The target is a short-chain dehydrogenase from Alcanivoracaceae: MKSLKGKVMVVVDGTSDVGVQMVRALAAEGAAVVVGYAECRVSAETLVDEIIHAGGQAVALRADARQRDDMTTLFSVVREIFGRLDVLVQRAGRSGQRMLVRMSPDARRQHVNALLGVIREALVRTSGLLTVVPTPGAAAAAWVPDHATQPLPAGVLARAVLPAPQALQ

The starting binder is a 118-residue nanobody: QVQLQESGGGLVQAGGSLRLSCAGSGRTSSPNMMAWFRQAPGKEREFVSSIRTSDGRTVYRDSVKGRFTIARDNAANAVYLQMNSLKPEDTAVYYCAAFSQNRFRFYWGQGTQVTVSS

Predicted starting complex, target first:
């Protein structure tokens, strides 16, 4: 059965190469997926149409991850549409993005599957918002974001790791 | 199926006011949320405000808080956007939108032009 049925996911950089694969994989597992994008509306809407045609649930919402007003608005709208938000897949930092672009198709597929495994395991044990950074080489690690997104609710699996690599520059 | 018709756009001087209206038609329309978006020339369409149909809870983009008010008229099956203290930066095509959880998608109107001159 679909392991993520009834869950709501936001993929902030949903039109990036890894973002598209995450959106597809999450939707295939039964999640309702919000495809975030800053500039690529047609690509985001095309991906949504693909998912809906396959019997899944998705919606595209514009938000520039660098603009706090956009992100605050996005979270508010998602909660208005669905009444919940379970997982936020954040944008990888600059070095993480470079690593993701260089992955072979098989490595990328394995990375996405590992991220899904982390998400599934965390959601079994938590009832709050899980934040995930899709950083290569640490597929089992979950990143807890700073105050800009949301305080950690009780029961969120917090894997205390350093912020995404760009935060240590 | 769901048809949205905006009205009330036009030309107004800075500091002025406009009231946009959006009427929905459609025999099976039952949206979960009504919203206004806008698109300025050369920019992407952006969220402005929404109202949840079940309880009237509202969301506003920070740049319009205190100046814009969204309201729903259940009797008229309409949604309104009262725009006060308008600025040239508010110049855009304003789109009415409805989200249907049954269809899991947004439905859009054709848009109405708002032009704010200095």
């Amino acid at each position: 059965m679909k392991s993520l049925k009834g869950k709501v996911m936001v993929v902030v950089d949903g039109t990036s190469d890894v973002g598209v694969q995450m959106v597809r994989a999450l939707a295939a597992e039964g999640a309702a997926v919000v495809v975030g994008y800053a500039e690529c509306r047609v690509s985001a809407e095309t991906l949504v149409d693909e998912i809906i045609h396959a019997g899944g649930q998705a919606v595209a919402l514009r938000a520039d991850a660098r603009q706090r007003d956009d992100m605050t608005t996005l979270f508010s709208v998602v909660r208005e549409i669905f009444g919940r938000l379970d997982v936020l897949v954040q944008r990888a930092g600059r070095s993480g993005q470079r690593m993701l672009v260089r992955m072979s198709p098989d490595a990328r597929r394995q990375h996405v599957n590992a991220l899904l495994g982390v998400i599934r395991e965390a959601l079994v044990r938590t009832s709050g918002l899980l934040t995930v950074v899709p950083t290569p080489g640490a597929a089992a690690a979950a990143w807890v974001p700073d105050h800009a997104t949301q305080p950690l609710p009780a029961g969120v699996l917090a894997r205390a790791v350093l912020p995404a690599p760009q935060a240590l520059q | 199926q769901v048809q949205l018709q905006e009205s009330g756009g036009g030309l107004v001087q800075a500091g002025g006011s406009l009231r946009l209206s959006c009427a929905g038609s459609g025999r099976t329309s039952s949206p979960n949320m009504m919203a206004w978006f806008r698109q300025a020339p050369g920019k992407e369409r952006e969220f402005v405000s929404s109202i949840r149909t079940s309880d009237g809870r509202t969301v506003y983009r920070d740049s319009v808080k205190g100046r814009f008010t969204i309201a729903r008229d259940n009797a008229a099956n309409a949604v309104y956007l009262q725009m006060n203290s308008l600025k040239p930066e508010d110049t855009a095509v304003y789109y009415c939108a409805a989200f249907s959880q049954n269809r899991f998608r947004f439905y859009w109107g054709q848009g109405t032009q708002v032009t704010v001159s200095s």

The site combines a helical face of the target, bearing Thr73, Val77, Ile81 and Phe82, with a strand running through Gln57, Ala58, Val59 and Leu61. Charged target residues, including Glu45, Asp69, Asp70 and Glu80, border this largely nonpolar surface. The nanobody meets it with both its CDR loops and its framework. Numbering is sequential along each chain, rather than by an antibody scheme.

All structures and binding effects described here are computed, and none has been measured. Each mutant is built on and compared with the reference, meaning the best design so far.

Binder Phe104, in CDR3, rests against target Gln57, Ala58 and Phe82. What does F104Q do?

Result: Predicted affinity decreases, and the model finds no reliable binding pose. Glutamine is polar and lacks the broad ring, so it probably covers this patch less well.

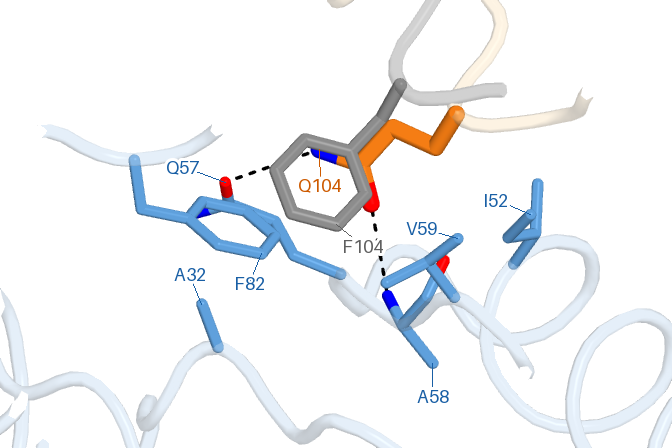
F104Q is shown with the old side chain in gray, the new one in orange, and target residues including Gln57, Ala58 and Phe82 in blue. Here and below, any dashes link polar atoms that lie close in one sampled model; the text follows the consensus of the predictions, so the two can differ.

Also in CDR3, Phe99 touches target Ile81, while Phe106 lies against target Val59, Leu61 and Ile81. How do F99L and F106Y fare together?

Result: The pair is predicted to be highly damaging, and the complex is uncertain. Losing one ring or adding a hydroxyl to the other could disturb nonpolar packing, but this mutant cannot separate the two.

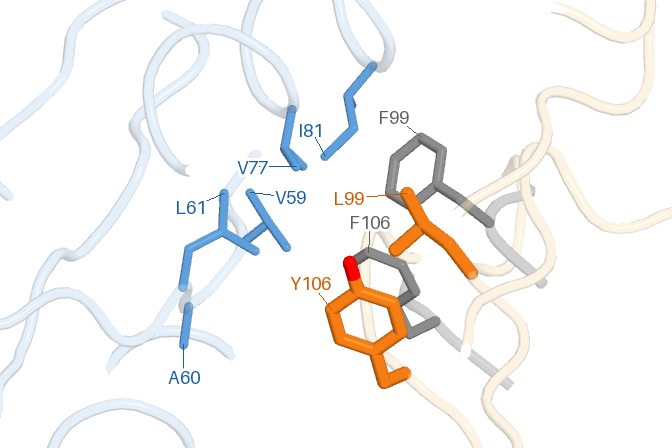
F99L and F106Y appear with target Val59, Leu61, Val77 and Ile81.

The binder's own Val59, in CDR2, sits against Ser76 and Glu80 on the target helix. What follows from V59H?

Result: This mutant is less likely to bind, by the model, which cannot place it with confidence. Histidine may be too bulky for a space that suits compact valine.

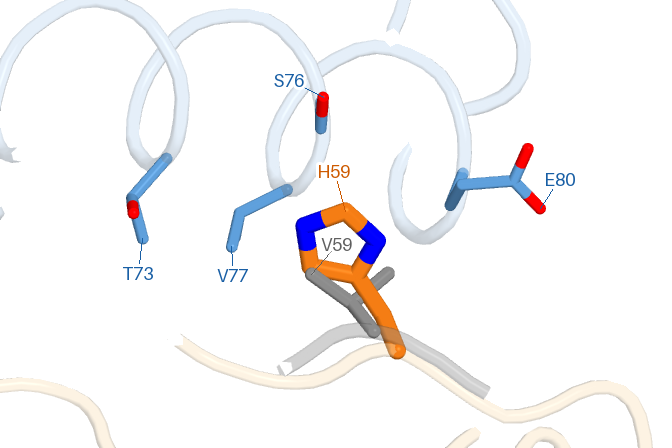
V59H is drawn beside target Thr73, Ser76, Val77 and Glu80.

What if the same valine, next to target Ser76 and Glu80, becomes a positively charged lysine through V59K?

Result: Predicted affinity decreases sharply, with no dependable pose. Although lysine could in principle pair with Glu80, the close fit of a short nonpolar side chain seems to matter more.

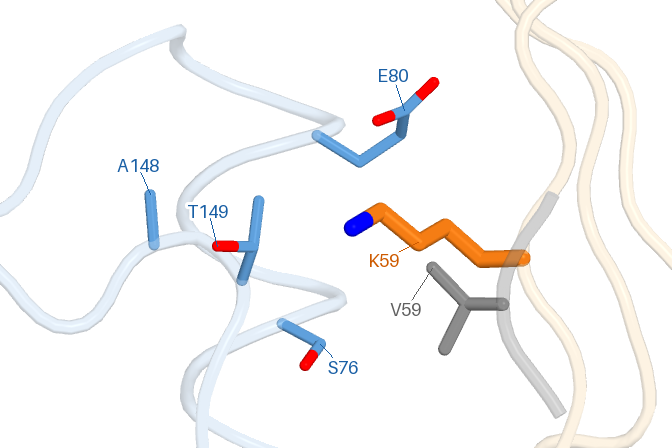
V59K is shown with target Ser76, Glu80, Ala148 and Thr149.

Binder Phe106 spans target Val59, Leu61 and Ile81. How does the substitution F106S affect the design?

Result: It is predicted to be deleterious, and no clear binding arrangement emerges. A small, polar serine presumably leaves these branched hydrophobic side chains poorly covered.

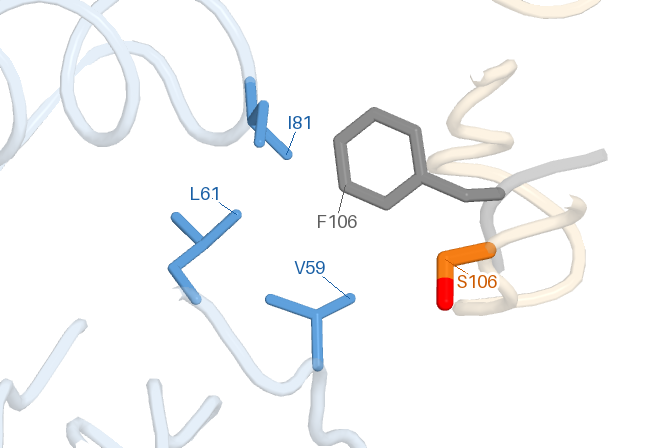
F106S appears alongside target Val59, Leu61 and Ile81.

In the reference, Phe104 contacts target Gln57, Ala58 and Phe82, and Phe106 contacts target Val59, Leu61 and Ile81. What happens with F104N plus F106Y?

Result: The mutant is far inferior by the score, and its contacts cannot be assigned reliably. Both substitutions bring polar groups to a mostly nonpolar surface, a plausible cost, though the share of each is unknown.

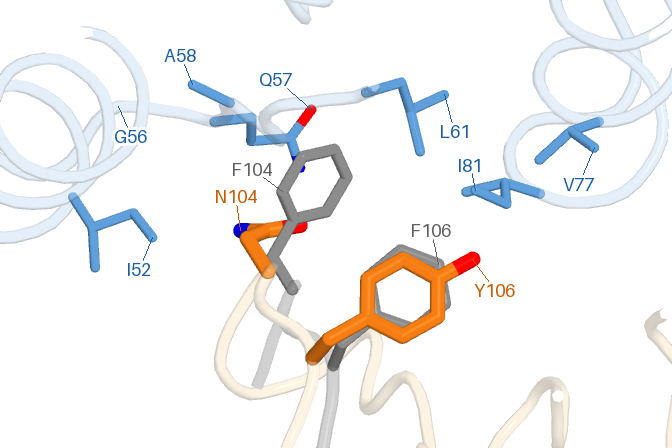
F104N and F106Y are drawn with target residues including Gln57, Ala58, Leu61 and Ile81.

F106R puts a long, charged side chain where the binder's ring meets target Val59, Leu61 and Ile81. What is the effect?

Result: By the model, binding becomes much less likely, and the pose is unresolved. These target side chains offer no countercharge, so burying arginine among them would probably be costly.

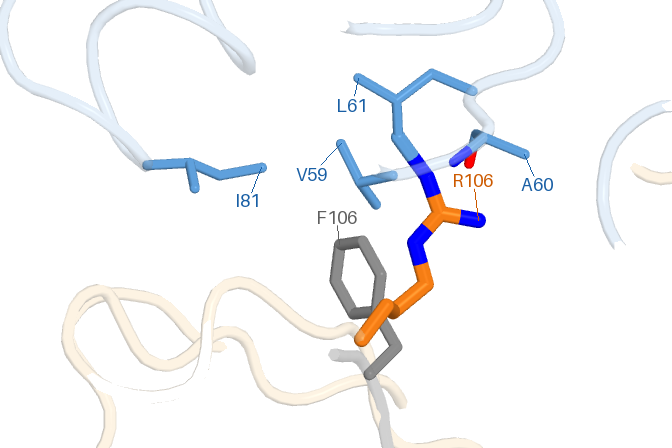
F106R is shown near target Val59, Ala60, Leu61 and Ile81.

Binder Met33, in CDR1, leans on target Ile81. How does M33D, which makes it shorter and acidic, compare?

Result: Predicted affinity increases, and this mutant becomes the reference. Asp33 only grazes target Glu80 and Ile81. Elsewhere, binder Phe37, Ser50 and Phe99 gain packing against target Leu61, Ile81 and Phe82, respectively, while binder Arg57 and Phe106 lose their packing against Glu80 and Ile81. Aspartate is no obvious partner for either of its target neighbours, so the benefit may come from the interface resettling once methionine is gone.

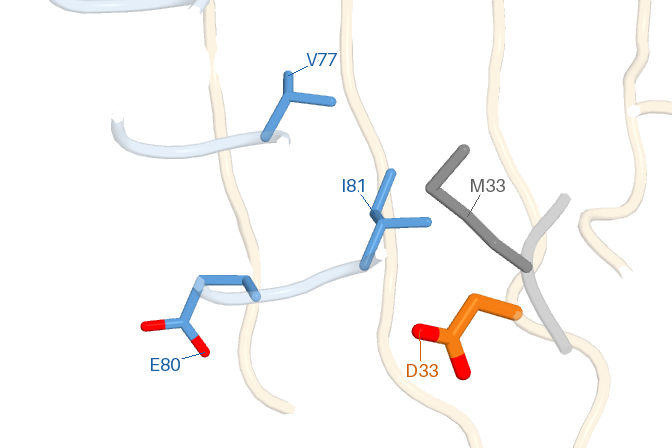
M33D appears with target Val77, Glu80 and Ile81.

Arg57 in CDR2 forms a salt bridge with target Glu80, and binder Phe99 now touches target Ile81 and Phe82. What do R57H and F99L do in combination?

Result: Together they are predicted to be strongly deleterious. His57 contacts Glu80 and hydrogen-bonds to it, and Leu99 keeps both partners, but binder Gln101 loses a hydrogen bond to the backbone of target Ile81. That loss, the missing salt bridge or the missing ring could each contribute.

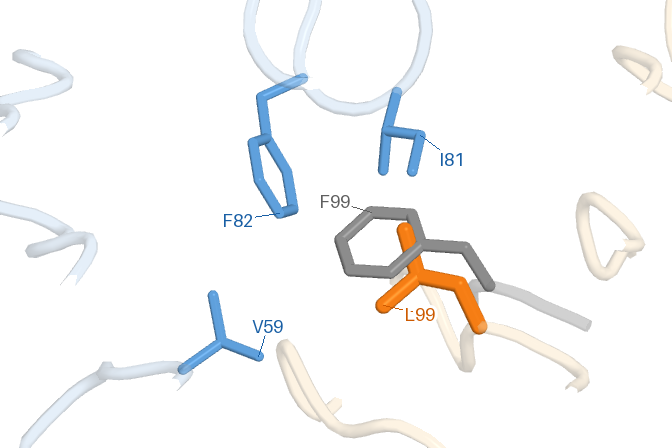
F99L is drawn with target Val59, Ile81 and Phe82.

Binder Val59 still meets target Ser76 and Glu80, while Phe104 now covers target Ala32, Gln57, Ala58, Val59 and Phe82. How does V59H with F104L fare?

Result: Predicted affinity decreases greatly, and no trustworthy pose is found. V59H was already unfavorable alone in the starting design, so the effect of leucine at 104 cannot be singled out.

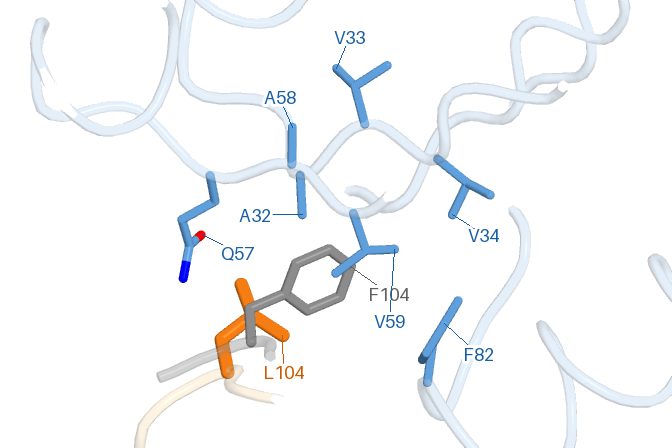
F104L is laid onto the earlier design's pose, among target residues including Ala32, Gln57, Ala58, Val59 and Phe82.

What happens when F99Q swaps the binder ring lying on target Ile81 and Phe82 for an amide?

Result: The substitution is predicted to be severely damaging, leaving the binder's placement in doubt. Glutamine would probably give up hydrogen bonds to water without finding replacements on these two hydrophobic side chains.

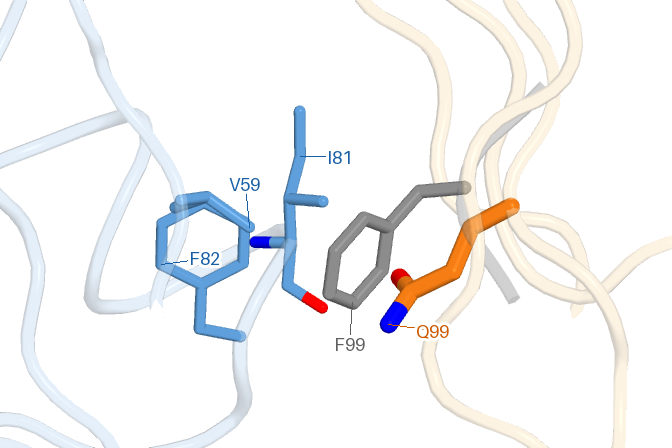
F99Q is overlaid on the earlier design's pose with target Val59, Ile81 and Phe82.

Arg103 lies in CDR3 but makes no persistent contact with the target. Does R103A change anything?

Result: It is predicted to be beneficial and joins M33D in the reference. Ala103 has no steady partner either, so contacts do not explain the gain. An effect on the loop's shape or charge is possible.

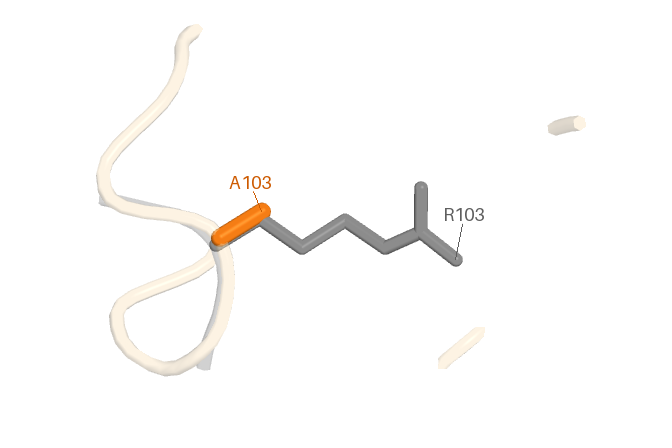
R103A is shown with no target residue close enough to draw.

Next along the loop, Phe104 lies against target Ala32, Gln57, Ala58, Val59 and Phe82. What does F104K bring?

Result: This mutant is much less likely to bind, by the model, and has no well-defined pose. As with glutamine, the likely problem is the loss of a broad nonpolar face, here with a charge to accommodate as well.

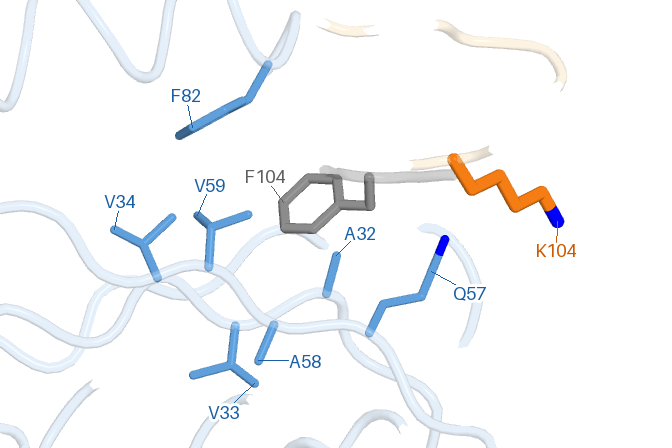
F104K is placed on the earlier design's pose near target Ala32, Gln57, Ala58, Val59 and Phe82.

In the current reference, binder Phe106 rests on target Phe82. How does F106N compare?

Result: There is a large decrease in predicted affinity, and the modelled complex is unreliable. Although the ring's partners have shifted, they remain hydrophobic, which may explain why asparagine, like serine and arginine, suits the position poorly.

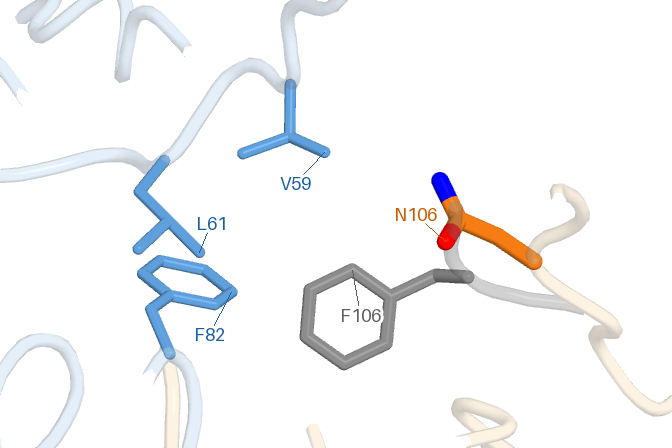
F106N is superimposed on the earlier design's pose with target Val59, Leu61 and Phe82.

Ser50, in CDR2, touches target Ile81. What is the effect of a larger, hydrophobic side chain there, through S50L?

Result: The mutant is inferior by the score. Leu50 still touches Ile81, but binder Asp33 loses its contact with that residue, and binder Phe106 moves from target Phe82 to target Val59. The extra bulk may displace neighbouring packing.

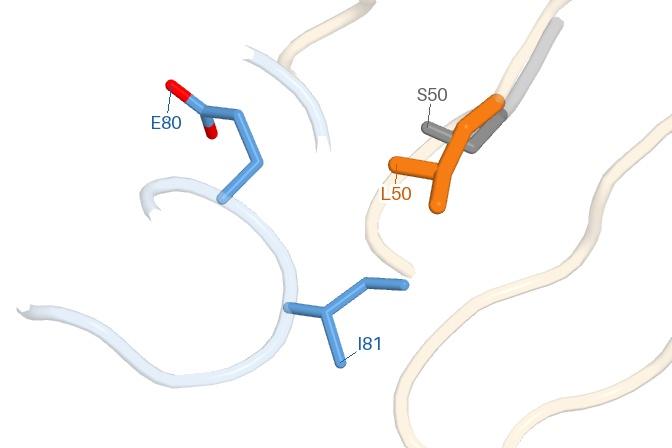
S50L appears beside target Glu80 and Ile81.

Neither Thr53 in CDR2 nor Ser100 in CDR3 contacts the target consistently. What comes of T53L together with S100I?

Result: The pair is predicted to be advantageous, and both enter the reference. Neither new side chain finds a steady partner, and binder Arg52 loses its salt bridge to target Glu80, so the contacts leave the gain unexplained. Either substitution, or both, might influence loop conformation.

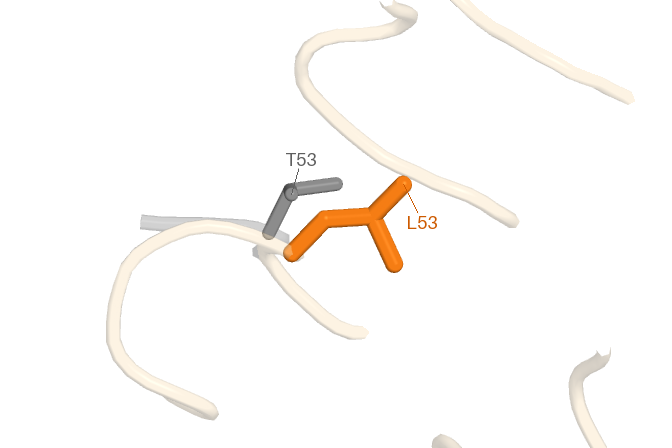
T53L is shown without target residues, as none lies near enough.

Binder Phe99 continues to lie on target Ile81 and Phe82. What does F99L do on its own?

Result: Predicted affinity decreases steeply. Leu99 retains both partners, and binder Phe104 and Phe106 gain contacts with target Val33 and Leu61, respectively. However, binder Glu46 loses its salt bridge to target Arg62, and binder Ser50 separates from Ile81. Hydrophobicity alone seems insufficient at 99, where the ring's size and shape may position the surrounding interface.

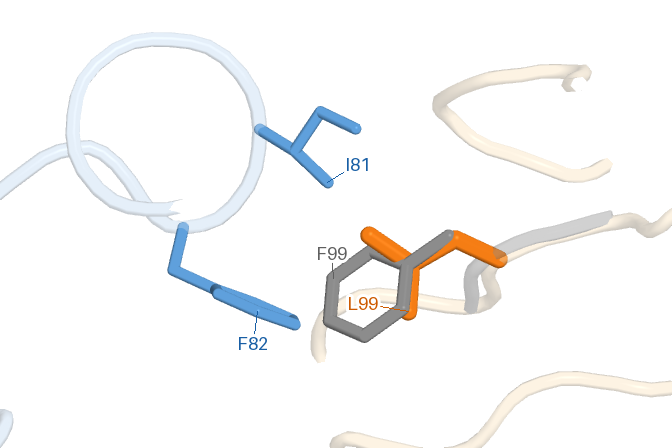
F99L is drawn against target Ile81 and Phe82.

The best design overall carries M33D, T53L, S100I and R103A. It is far superior to the starting nanobody by the score, and its interface is predicted with confidence.

Its sequence is: QVQLQESGGGLVQAGGSLRLSCAGSGRTSSPNDMAWFRQAPGKEREFVSSIRLSDGRTVYRDSVKGRFTIARDNAANAVYLQMNSLKPEDTAVYYCAAFIQNAFRFYWGQGTQVTVSS

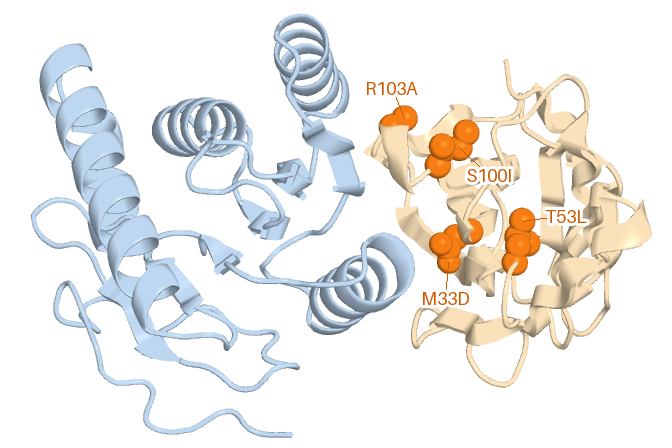
The whole final complex is shown with the target in pale blue, the binder in pale orange, and side chains that differ from the start as orange spheres.

Against this target, the predictions favor phenylalanine at binder positions 99, 104 and 106. In the final design, Phe99 and Phe106 cover target Ile81 and Phe82, while Phe104 reaches from Phe82 to the strand residues Ala32 and Gln57 through Val59. Framework Phe37 extends the packing to target Leu61, and Phe47 to target Thr73 and Val77. Around this core, modelled salt bridges join binder Glu44, Arg45, Glu46, Arg57 and Arg61 to target Arg41, Glu45, Arg62, Glu80 and Asp70, respectively, though no mutant tests these pairs or the framework rings individually.

Facing the target helix, the predictions prefer compact binder side chains: aspartate at 33, serine at 50 and valine at 59. They also favor alanine at 103 and the combination of Leu53 and Ile100, none of which touches the target steadily. They argue against polar or charged replacements for the CDR3 phenylalanines, leucine at 99, and added bulk at 50 or 59, even when the new side chain looks like a chemical match for its neighbour on the target.